What makes a minibinder better against a MerR family transcriptional regulator?

The target is a MerR family transcriptional regulator; the sequence used here may be a single domain of it.

Target sequence: MRIGELAARAGTTTRTLRYYESRGLLPARRGSNGYRTYDEDDLKLLRQIRTLQDFGFDLEETRPFVECLRAGHPQGDACPASLAVYRRKLGELDALIEELRSVREQVGGQLARAERARDGLAAEAAVPGGPEPVCELGGRTQ

Starting binder, 92 residues: QSASEKILKAMAIAAALLEENPSIELLKELRKEIRKNIKKIGDSSKLSLLKAVAKRFLKAAKAKGNKKLIKFFEEVAEDFDERIEEVYRAKQ

Backbone model:
């Protein structure tokens, strides 16, 4: 198949495929007519790269999976080098989850502070002559 | 606070507006903060993970039909791609 068909079947662009070729992850083969030519093994290789990138693997991290498939294994994760990439990525995901938990705690703290300020202002506004309510959230009116 | 935490916080603030009509000025400020901190990260693996988070927020924005947040997260994903390429080129 030609590069346009490969891109369509993989749900990507010809620019992305040329980039993968420039990185040595997709073979640059030409038929006797001079056009780039691809087969079903190339499509399988490309789908492996795309799937891993969707999960947050860097493009170079896909290389052991690509090499595993090129060695004739039915799955890109059949090789020890691919499993090593999985283990490293799991550690990175654990670190990212902890950073996200920290962000969630910070947002929760801001919400609790804002809710206390609104509850206090609502109670004070219900008392004749109390202070006027003010918005504590964000500090900006956008 | 780490550069990645600042990026995650800015994305979380934008994502909190999925059911709102966020101001363009707020989104511009959030993107500026994200771009500033992306430049501080030299680890393409961490950049790729943060991009995947942005792409999950993009999917959520598409599900809600929030056009401003769709554009915002598409642009953030592109900002990650530009930085990932810079990091790759610097190592060649």
């Amino acid at each position: 198949m030609r590069i346009g068909e490969l891109a369509a079947r993989a749900g990507t662009t010809t620019r992305t495929l040329r980039y993968y070729e420039s990185r040595g992850l997709l073979p640059a083969r030409r038929g006797s007519n001079g056009y780039r030519t691809y087969d079903e093994d190339d499509l399988k290789l490309l789908r492996q790269i795309r799937t891993l990138q969707d999960f947050g693997f860097d493009l170079e991290e896909t290389r052991p999976f690509v090499e595993c498939l090129r060695a004739g294994h039915p799955q890109g994760d059949a090789c020890p080098a691919s499993l090593a990439v999985y283990r490293r990525k799991l550690g990175e995901l654990d670190a990212l989850i902890e950073e996200l938990r920290s962000v969630r705690e910070q947002v929760g703290g801001q919400l609790a502070r804002a809710e206390r300020a609104r509850d206090g202002l609502a109670a004070e506004a219900a008392v004749p002559g109390g202070p006027e309510p003010v918005c504590e959230l964000g500090g900006r009116t956008q | 606070q780490s550069a990645s935490e600042k990026i995650l916080k800015a994305m979380a603030i934008a994502a909190a507006l999925l059911e709102e009509n966020p101001s363009i000025e707020l989104l511009k400020e959030l993107r500026k903060e994200i771009r500033k901190n992306i430049k501080k990260i030299g680890d393409s693996s961490k950049l790729s993970l943060l991009k995947a988070v942005a792409k999950r927020f993009l999917k959520a924005a598409k599900a809600k039909g929030n056009k401003k947040l769709i554009k915002f997260f598409e642009e953030v994903a592109e900002d990650f791609d530009e930085r990932i390429e810079e990091v790759y080129r610097a190592k060649q």

All the structures and outcomes below come from computation, not from experiments, so whether any of these designs really binds is unknown.

1. Trial 1 makes three mutations in the starting binder: Ala12 to Leu, Ser45 to Arg and Arg56 to Lys. Ala12, on the first helix, only grazes the target's Val103. Ser45, on the third helix, hydrogen-bonds to the target's Glu61, Lys89 and Glu92. Arg56, further along that helix, hydrogen-bonds to the backbone of the target's Asp54. The triple mutant outperforms the start in silico and becomes the best design so far. Leu12 now rests firmly against Val103, and Arg45 forms a salt bridge with Glu92 while lying against Glu61 and Arg88. Lys56 has no steady contact, and Ser48 loses a hydrogen bond to the target's Asp58. A positive side chain probably suits the acidic pair Glu61 and Glu92, despite Arg88 nearby, but the trial can't say which mutation matters most.

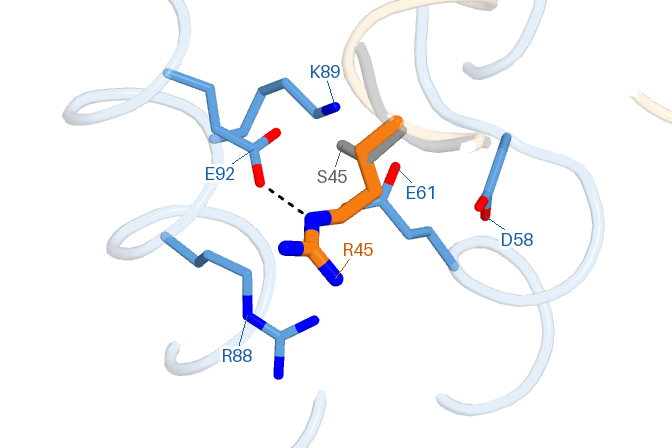
Binder mutation Ser45 to Arg, with the old side chain in gray, the new one in orange, and target residues Asp58, Glu61, Arg88, Lys89 and Glu92 in blue. In every panel, a dashed line is a polar contact in that particular model; some don't hold up in repeat predictions, and the text doesn't count them.

2. Trial 2 changes Gln1 to Asn. Gln1 sits in the loop at the start of the binder and hydrogen-bonds to the target's Gln106. The mutation is predicted to bind more weakly, so the best design so far stays. Asn1 makes only slight contact with Gln106, although the backbone of the binder's Glu5 gains a hydrogen bond to the target's Glu99. Asn carries the same amide as Gln on a shorter side chain, so reach is the likely problem.

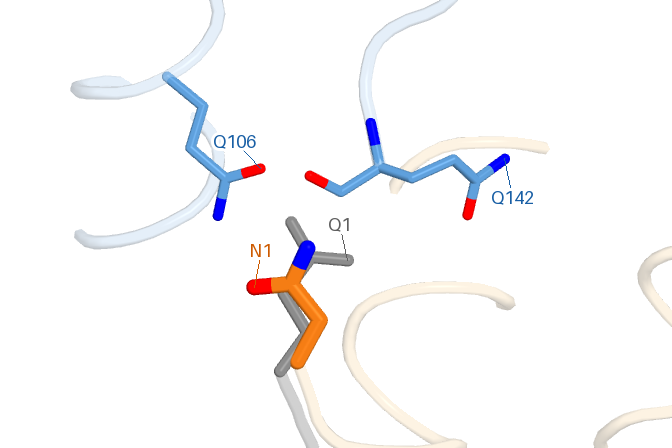
Binder mutation Gln1 to Asn, shown with target residues Gln106 and Gln142.

3. Trial 3 changes Ser48 to Met. Ser48 is on the third helix, where it sits against the target's Asp58. The mutation underperforms by a wide margin in silico and is not kept. Met48 reaches over to the target's Gln53, Gly56 and Phe57 instead. Lys9, Leu12 and Arg45 of the binder pick up contacts, but on the fourth helix Glu85 loses its hydrogen bond to the target's Tyr19, and Tyr88 loses its contacts with the target's Arg23. A side chain this much larger than Ser may not fit here without disturbing the rest of the interface.

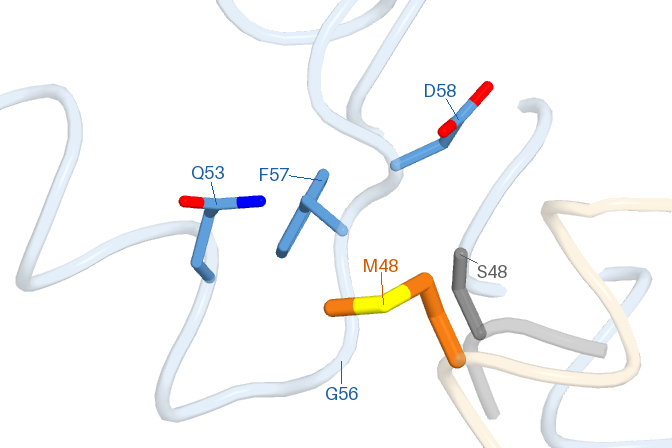
Binder mutation Ser48 to Met, shown with target residues Gln53, Gly56, Phe57 and Asp58.

4. Trial 4 changes Tyr88 to Glu. Tyr88, on the fourth helix, both hydrogen-bonds to the target's Arg23 and lies against it. The mutation is expected to hurt badly, and the best design so far is unchanged. Glu88 does form a salt bridge with Arg23, which looks good on paper. But it also brings a negative charge close to the target's Asp58, and the aromatic ring is gone. Glu85 loses its hydrogen bond to Tyr19 as well. Repulsion from Asp58 probably offsets some of what the salt bridge offers.

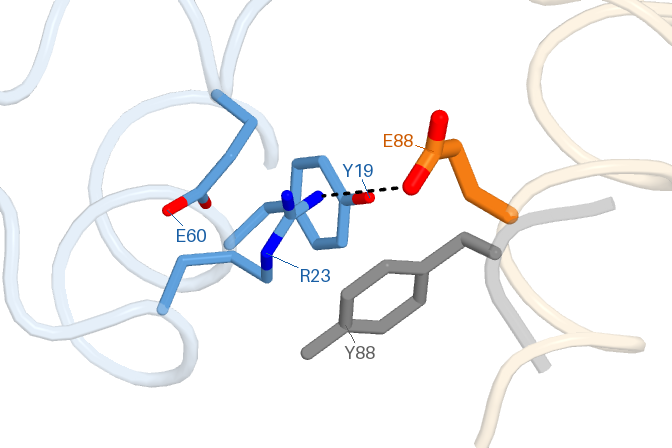
Binder mutation Tyr88 to Glu, shown with target residues Tyr19, Arg23 and Glu60.

5. Trial 5 combines Ile13 to Asn, Lys46 to Ser and Leu49 to Val. Ile13, on the first helix, has only slight contact with the target's Gly138. On the third helix, Lys46 forms a salt bridge with the target's Glu99, and Leu49 nestles against Gly56, Lys89, Glu92 and Leu93. Together the mutations are predicted to bind far more weakly, so they are dropped. The modelled complex is too uncertain for any new contacts to be read. Ser46 has no charge to offer Glu99, which may contribute, but the three effects can't be separated.

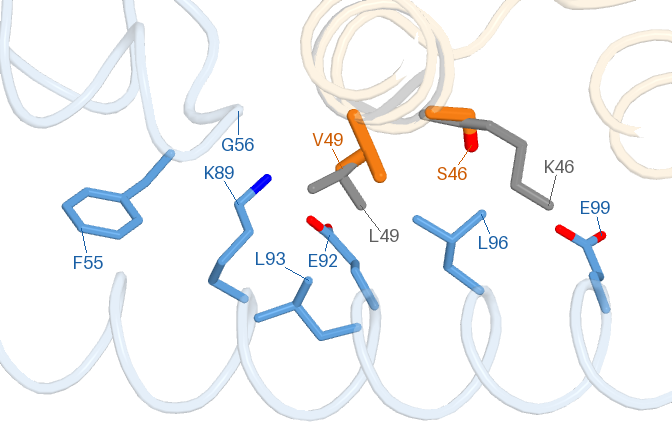
Binder mutations Leu49 to Val and Lys46 to Ser, with the variant laid onto the earlier design's pose, shown with target residues including Gly56, Lys89, Glu92, Leu93 and Glu99.

6. Trial 6 changes Leu12 to Trp. Leu12, gained in the first trial, rests against the target's Val103. The Trp version underperforms in silico, and Leu12 stays. Trp12 has no steady contact with the target at all. The likely reading is that its large ring system doesn't settle where the smaller Leu does, so the contact with Val103 is lost.

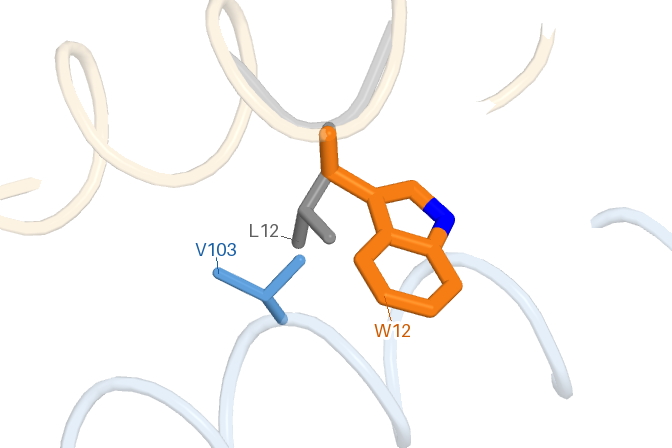
Binder mutation Leu12 to Trp, shown with target residue Val103.

7. Trial 7 returns to Ser48, the neighbor of the target's Asp58, and changes it to Arg. The mutation is expected to hurt badly, and Ser48 remains. No dependable placement comes out of the modelling, so the contacts can't explain the result. Opposite charges should attract Arg to Asp58, yet that isn't enough here. What Arg shares with the Met tried earlier is size, which again hints that there is little room at this position.

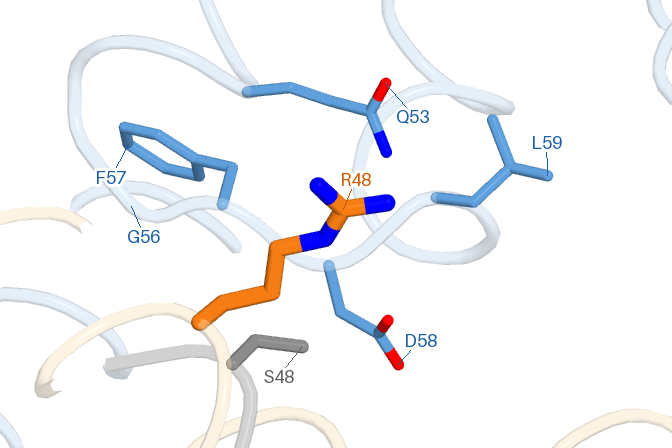
Binder mutation Ser48 to Arg, shown with target residues Gln53, Gly56, Phe57, Asp58 and Leu59.

8. Trial 8 combines Gln1 to Arg, Glu5 to Phe and Lys9 to Ile. Gln1 hydrogen-bonds to the target's Gln106. Glu5, on the first helix, hydrogen-bonds to the target's Ser102 and touches Glu99 and Val103, while Lys9 just brushes Val103 and Gln106. The trio is predicted to bind more weakly and isn't carried forward. Arg1 hydrogen-bonds to Ser102, Phe5 covers Ser102, Val103 and Gln106, and Ile9 sits against Val103. However, the salt bridge between the binder's Lys46 and the target's Glu99 disappears. The added greasy contact perhaps doesn't repay the lost polar contacts, though no single mutation can be blamed.

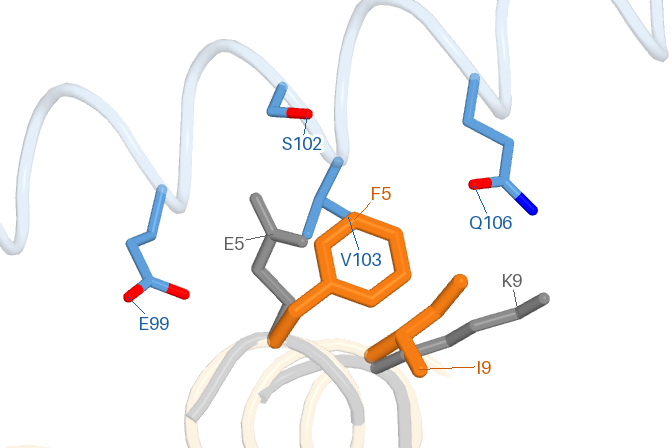
Binder mutations Glu5 to Phe and Lys9 to Ile, shown with target residues Glu99, Ser102, Val103 and Gln106.

9. Trial 9 changes Leu8 to Phe. Leu8, on the first helix, fits against the target's Leu96 and Leu100. The mutation underperforms in silico, so Leu8 stays. Phe8 keeps Leu100 and adds Val103, but gives up Leu96. The larger, flat ring is still nonpolar, so the likelier difficulty is its shape rather than its polarity.

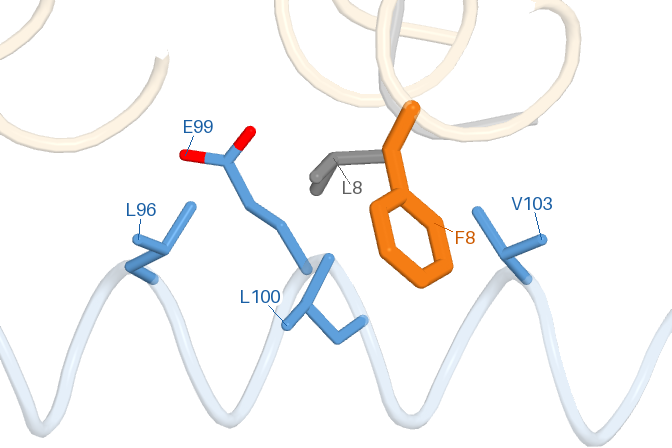
Binder mutation Leu8 to Phe, shown with target residues Leu96, Glu99, Leu100 and Val103.

10. Trial 10 changes Glu5 to Leu, this time alone. Glu5 hydrogen-bonds to the target's Ser102 and lies against Glu99 and Val103. The outcome is a large predicted loss, and Glu5 is kept. Leu5 still touches Glu99 and Val103, but it can't hydrogen-bond to Ser102. Leu8 also loses Leu96, and Lys46 loses its salt bridge with Glu99. A nonpolar side chain seems a poor trade at this partly polar spot.

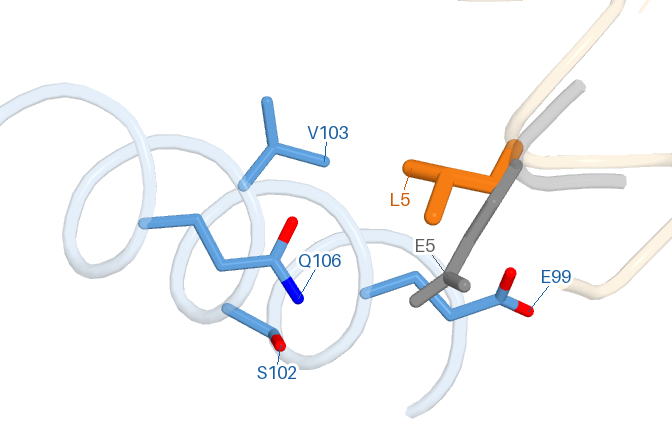
Binder mutation Glu5 to Leu, shown with target residues Glu99, Ser102, Val103 and Gln106.

11. Trial 11 combines Arg45 to Tyr, Lys46 to Asp and Ala52 to Phe, all on the third helix. Arg45 has its salt bridge with the target's Glu92 and also touches Glu61 and Arg88. Lys46 pairs with the target's Glu99, and Ala52 only skims Asp54, Phe55 and Gly56. The combination is predicted to bind much more weakly, and the best design so far stands. Its pose is not reliable enough to describe. The first two mutations remove positive charge facing acidic residues, and Asp46 would add a negative one, which is a plausible cause. The trial says little about Phe52 by itself.

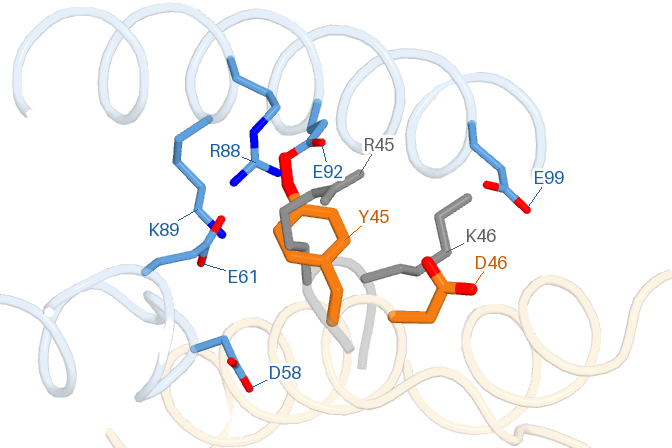
Binder mutations Arg45 to Tyr and Lys46 to Asp, shown with target residues Asp58, Glu61, Arg88, Lys89, Glu92 and Glu99.

12. Trial 12 combines Glu5 to Asp, Leu49 to Val and Val53 to Ile. Glu5 hydrogen-bonds to the target's Ser102, Leu49 sits against Gly56, Lys89, Glu92 and Leu93, and Val53, on the third helix, has a slight contact with Leu96. These look like gentle swaps, yet the set is expected to hurt badly and is dropped. With no trustworthy pose, the contacts don't explain why. Asp5 and Val49 are both shorter than the residues they replace, so lost reach is possible, but unproven.

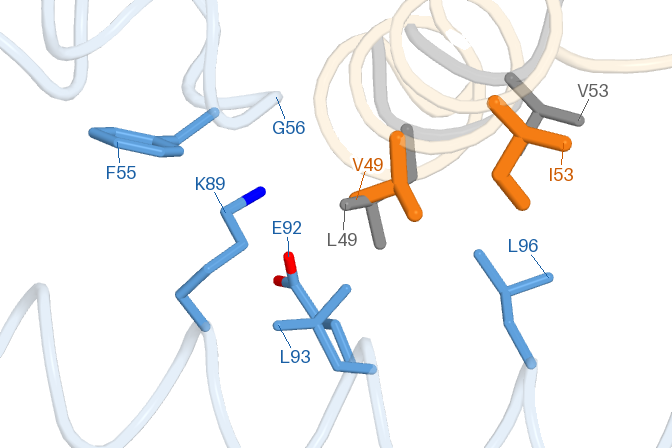
Binder mutations Leu49 to Val and Val53 to Ile, shown with target residues Phe55, Gly56, Lys89, Glu92, Leu93 and Leu96.

13. Trial 13 changes Leu49 to Met on its own. Leu49 touches the target's Gly56, Lys89, Glu92 and Leu93. The result is essentially level with the best design so far, which therefore stays as it is. Met49 keeps Lys89, Glu92 and Leu93 and lets go of Gly56. Met and Leu are both nonpolar and similar in size, which probably explains why the swap is tolerated.

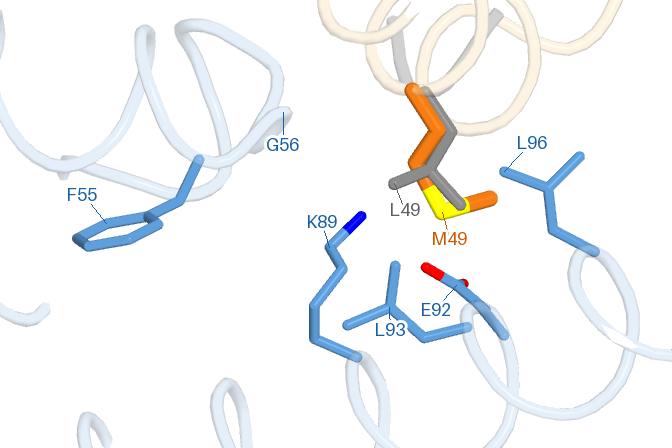
Binder mutation Leu49 to Met, shown with target residues Phe55, Gly56, Lys89, Glu92, Leu93 and Leu96.

14. Trial 14 combines Arg45 to Val, Leu49 to His and Glu85 to Gln. Arg45 pairs with the target's Glu92, Leu49 covers Lys89, Leu93 and their neighbors, and Glu85, on the fourth helix, hydrogen-bonds to the target's Tyr19. The triple mutant underperforms heavily in silico and is set aside. Again the pose is too unsure to give new contacts. Val45 can't pair with Glu92, and His49 puts a polar ring where a nonpolar chain sat; either could matter, and the trial doesn't separate them.

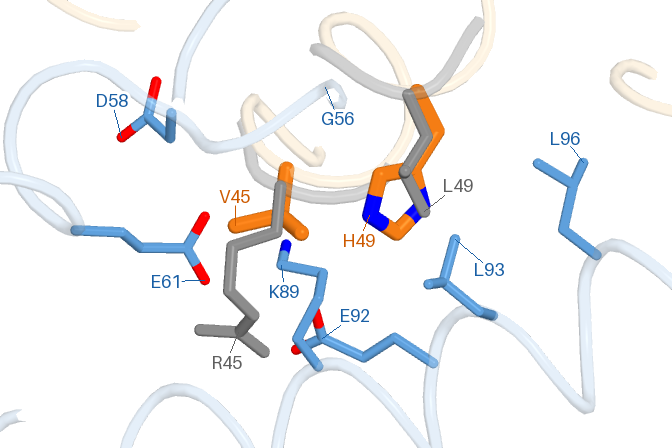
Binder mutations Leu49 to His and Arg45 to Val, shown with target residues including Asp58, Glu61, Lys89, Glu92 and Leu93.

15. Trial 15 combines Glu5 to Ala, Arg45 to Ser and Ser48 to Gln. Glu5 hydrogen-bonds to the target's Ser102, Arg45 pairs with Glu92, and Ser48 sits against Asp58. The set is predicted to bind far more weakly, so nothing changes. Ala5 keeps only a backbone hydrogen bond to Glu99, Ser45 hydrogen-bonds to Lys89 and Glu92, and Gln48 spreads over Gly56, Phe57 and Asp58. Tyr88 shifts its hydrogen bond from Arg23 to Asp58, while Lys46 loses Glu99 and Glu85 loses Tyr19. The loss of several charged and polar contacts at once is the likely reason, with no way to apportion it.

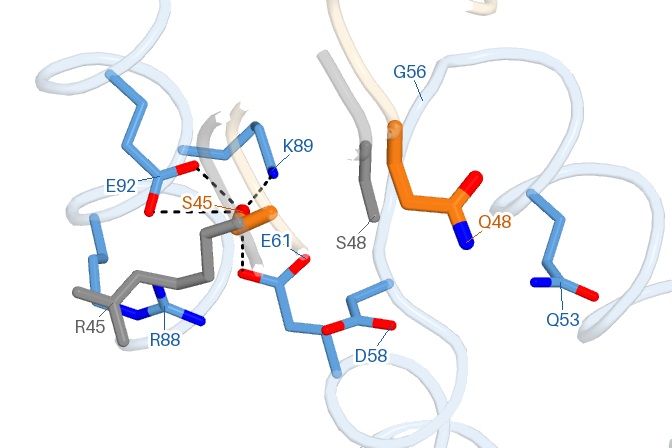
Binder mutations Arg45 to Ser and Ser48 to Gln, shown with target residues including Gln53, Asp58, Glu61, Lys89 and Glu92.

16. Trial 16 combines Arg45 to Gln, Glu85 to Asp and Tyr88 to Phe. Arg45 has its salt bridge with the target's Glu92, Glu85 its hydrogen bond to Tyr19, and Tyr88 its hydrogen bond to Arg23. The combination is expected to hurt badly, and the best design so far holds. The modelled pose can't be relied on. Gln45 lacks the positive charge and Phe88 lacks the hydroxyl, so weaker polar pairing is a reasonable guess, shared among the three.

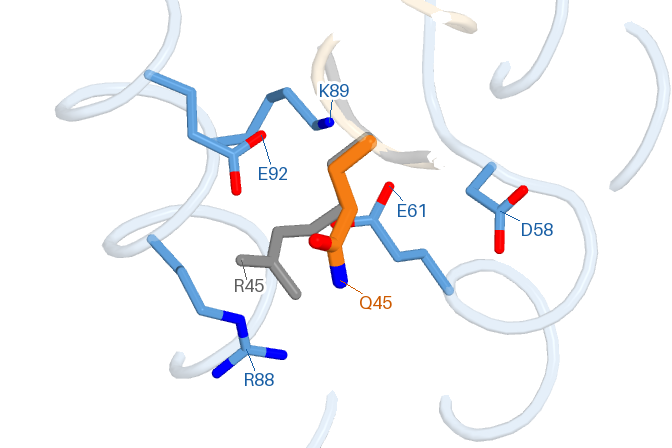
Binder mutation Arg45 to Gln, shown with target residues Asp58, Glu61, Arg88, Lys89 and Glu92.

17. Trial 17 changes Leu12 to Met. Leu12 rests against the target's Val103. The mutation is predicted to bind more weakly, and Leu12 stays. Met12 touches Val103 just as Leu12 does, so the listed contacts don't account for the drop. Met is more flexible than Leu, and holding it still may carry a cost.

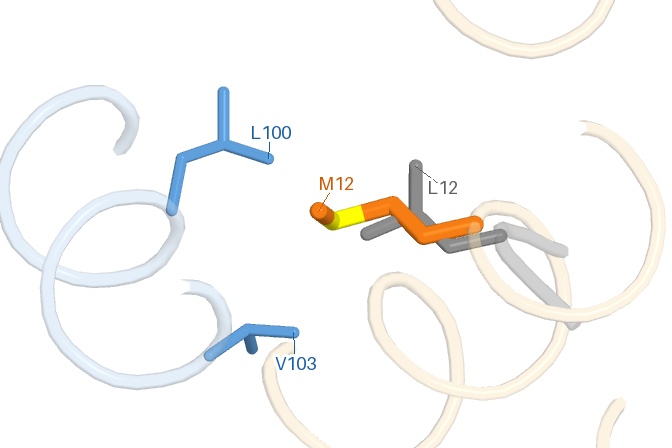
Binder mutation Leu12 to Met, shown with target residues Leu100 and Val103.

18. Trial 18 combines Ser48 to Gly, Ala52 to Leu and Glu85 to Leu. Ser48 sits against the target's Asp58, Ala52 barely meets Asp54, Phe55 and Gly56, and Glu85 hydrogen-bonds to Tyr19. The trio falls far behind in silico and is discarded. No reliable contacts can be read. Gly tends to loosen a helix, and Leu85 can't hydrogen-bond to Tyr19, so there are at least two candidate causes and no way to choose between them.

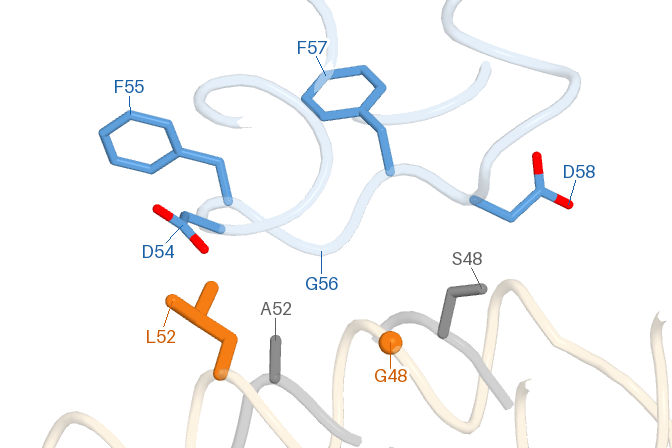
Binder mutations Ala52 to Leu and Ser48 to Gly, shown with target residues Asp54, Phe55, Gly56, Phe57 and Asp58.

19. Trial 19 changes Ala52 to Phe alone. Ala52, on the third helix, has only slight contact with the target's Asp54, Phe55 and Gly56. The mutation is expected to help, and it becomes the new best design. Phe52 now lies squarely against all three residues. Lys9 gains contact with Val103 and Ser48 regains a hydrogen bond to Asp58, while Leu49 gives up Leu93. A large aromatic side chain probably fills space that Ala left open, next to the target's own Phe55.

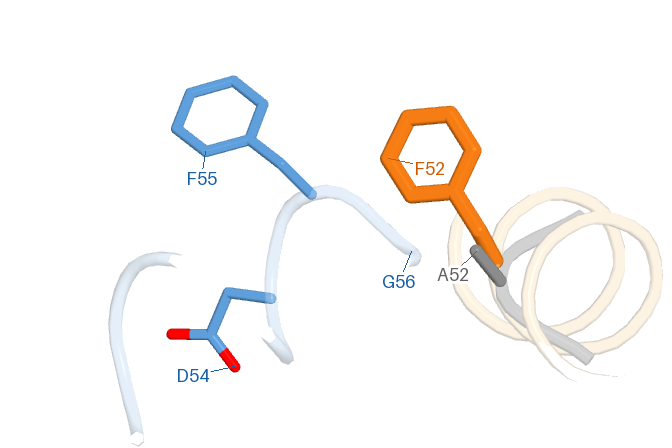
Binder mutation Ala52 to Phe, shown with target residues Asp54, Phe55 and Gly56.

That is the last trial, and its design is the overall best. It carries Leu12, Arg45, Phe52 and Lys56, and is predicted to bind far more tightly than the start.

Final binder: QSASEKILKAMLIAAALLEENPSIELLKELRKEIRKNIKKIGDSRKLSLLKFVAKKFLKAAKAKGNKKLIKFFEEVAEDFDERIEEVYRAKQ

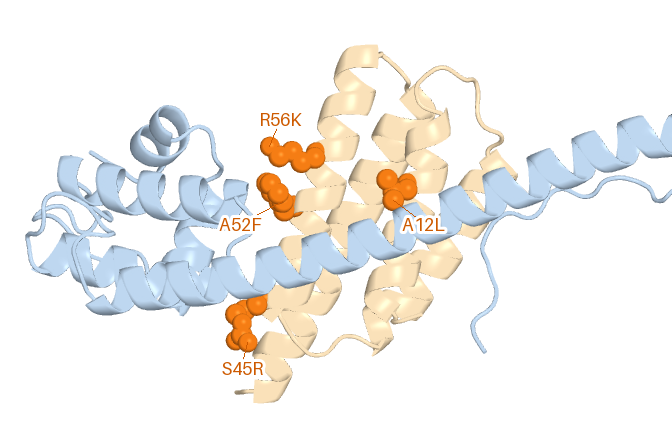
The whole final complex, target in pale blue and binder in pale orange, with the side chains that differ from the start as orange spheres.

So what does this target want from a binder? On the first helix, the predictions favor Leu at 8 and 12, against the target's Leu96, Leu100 and Val103; Phe at 8, and Trp or Met at 12, all score lower. They favor Glu at 5, near Ser102, over Leu, and Gln at 1 over the shorter Asn.

On the third helix, they favor a large aromatic at 52, over Phe55 and Gly56, and a nonpolar Leu or Met at 49. Position 48, beside Asp58, is best kept as Ser: Met and Arg each hurt badly alone. Positive charge at 45 and 46 suits the acidic Glu92 and Glu99, but that advice is softer, because those positions only ever change alongside others.

On the fourth helix, Tyr88 is worth keeping against Arg23, and Glu is a poor substitute despite its matching charge. Glu85, paired with Tyr19, also looks worth keeping, though it is never tested alone.

What to avoid, then, is bulk at 48, a greasy side chain at 5, negative charge at 88, and the assumption that one matching charge or one extra contact will carry a design.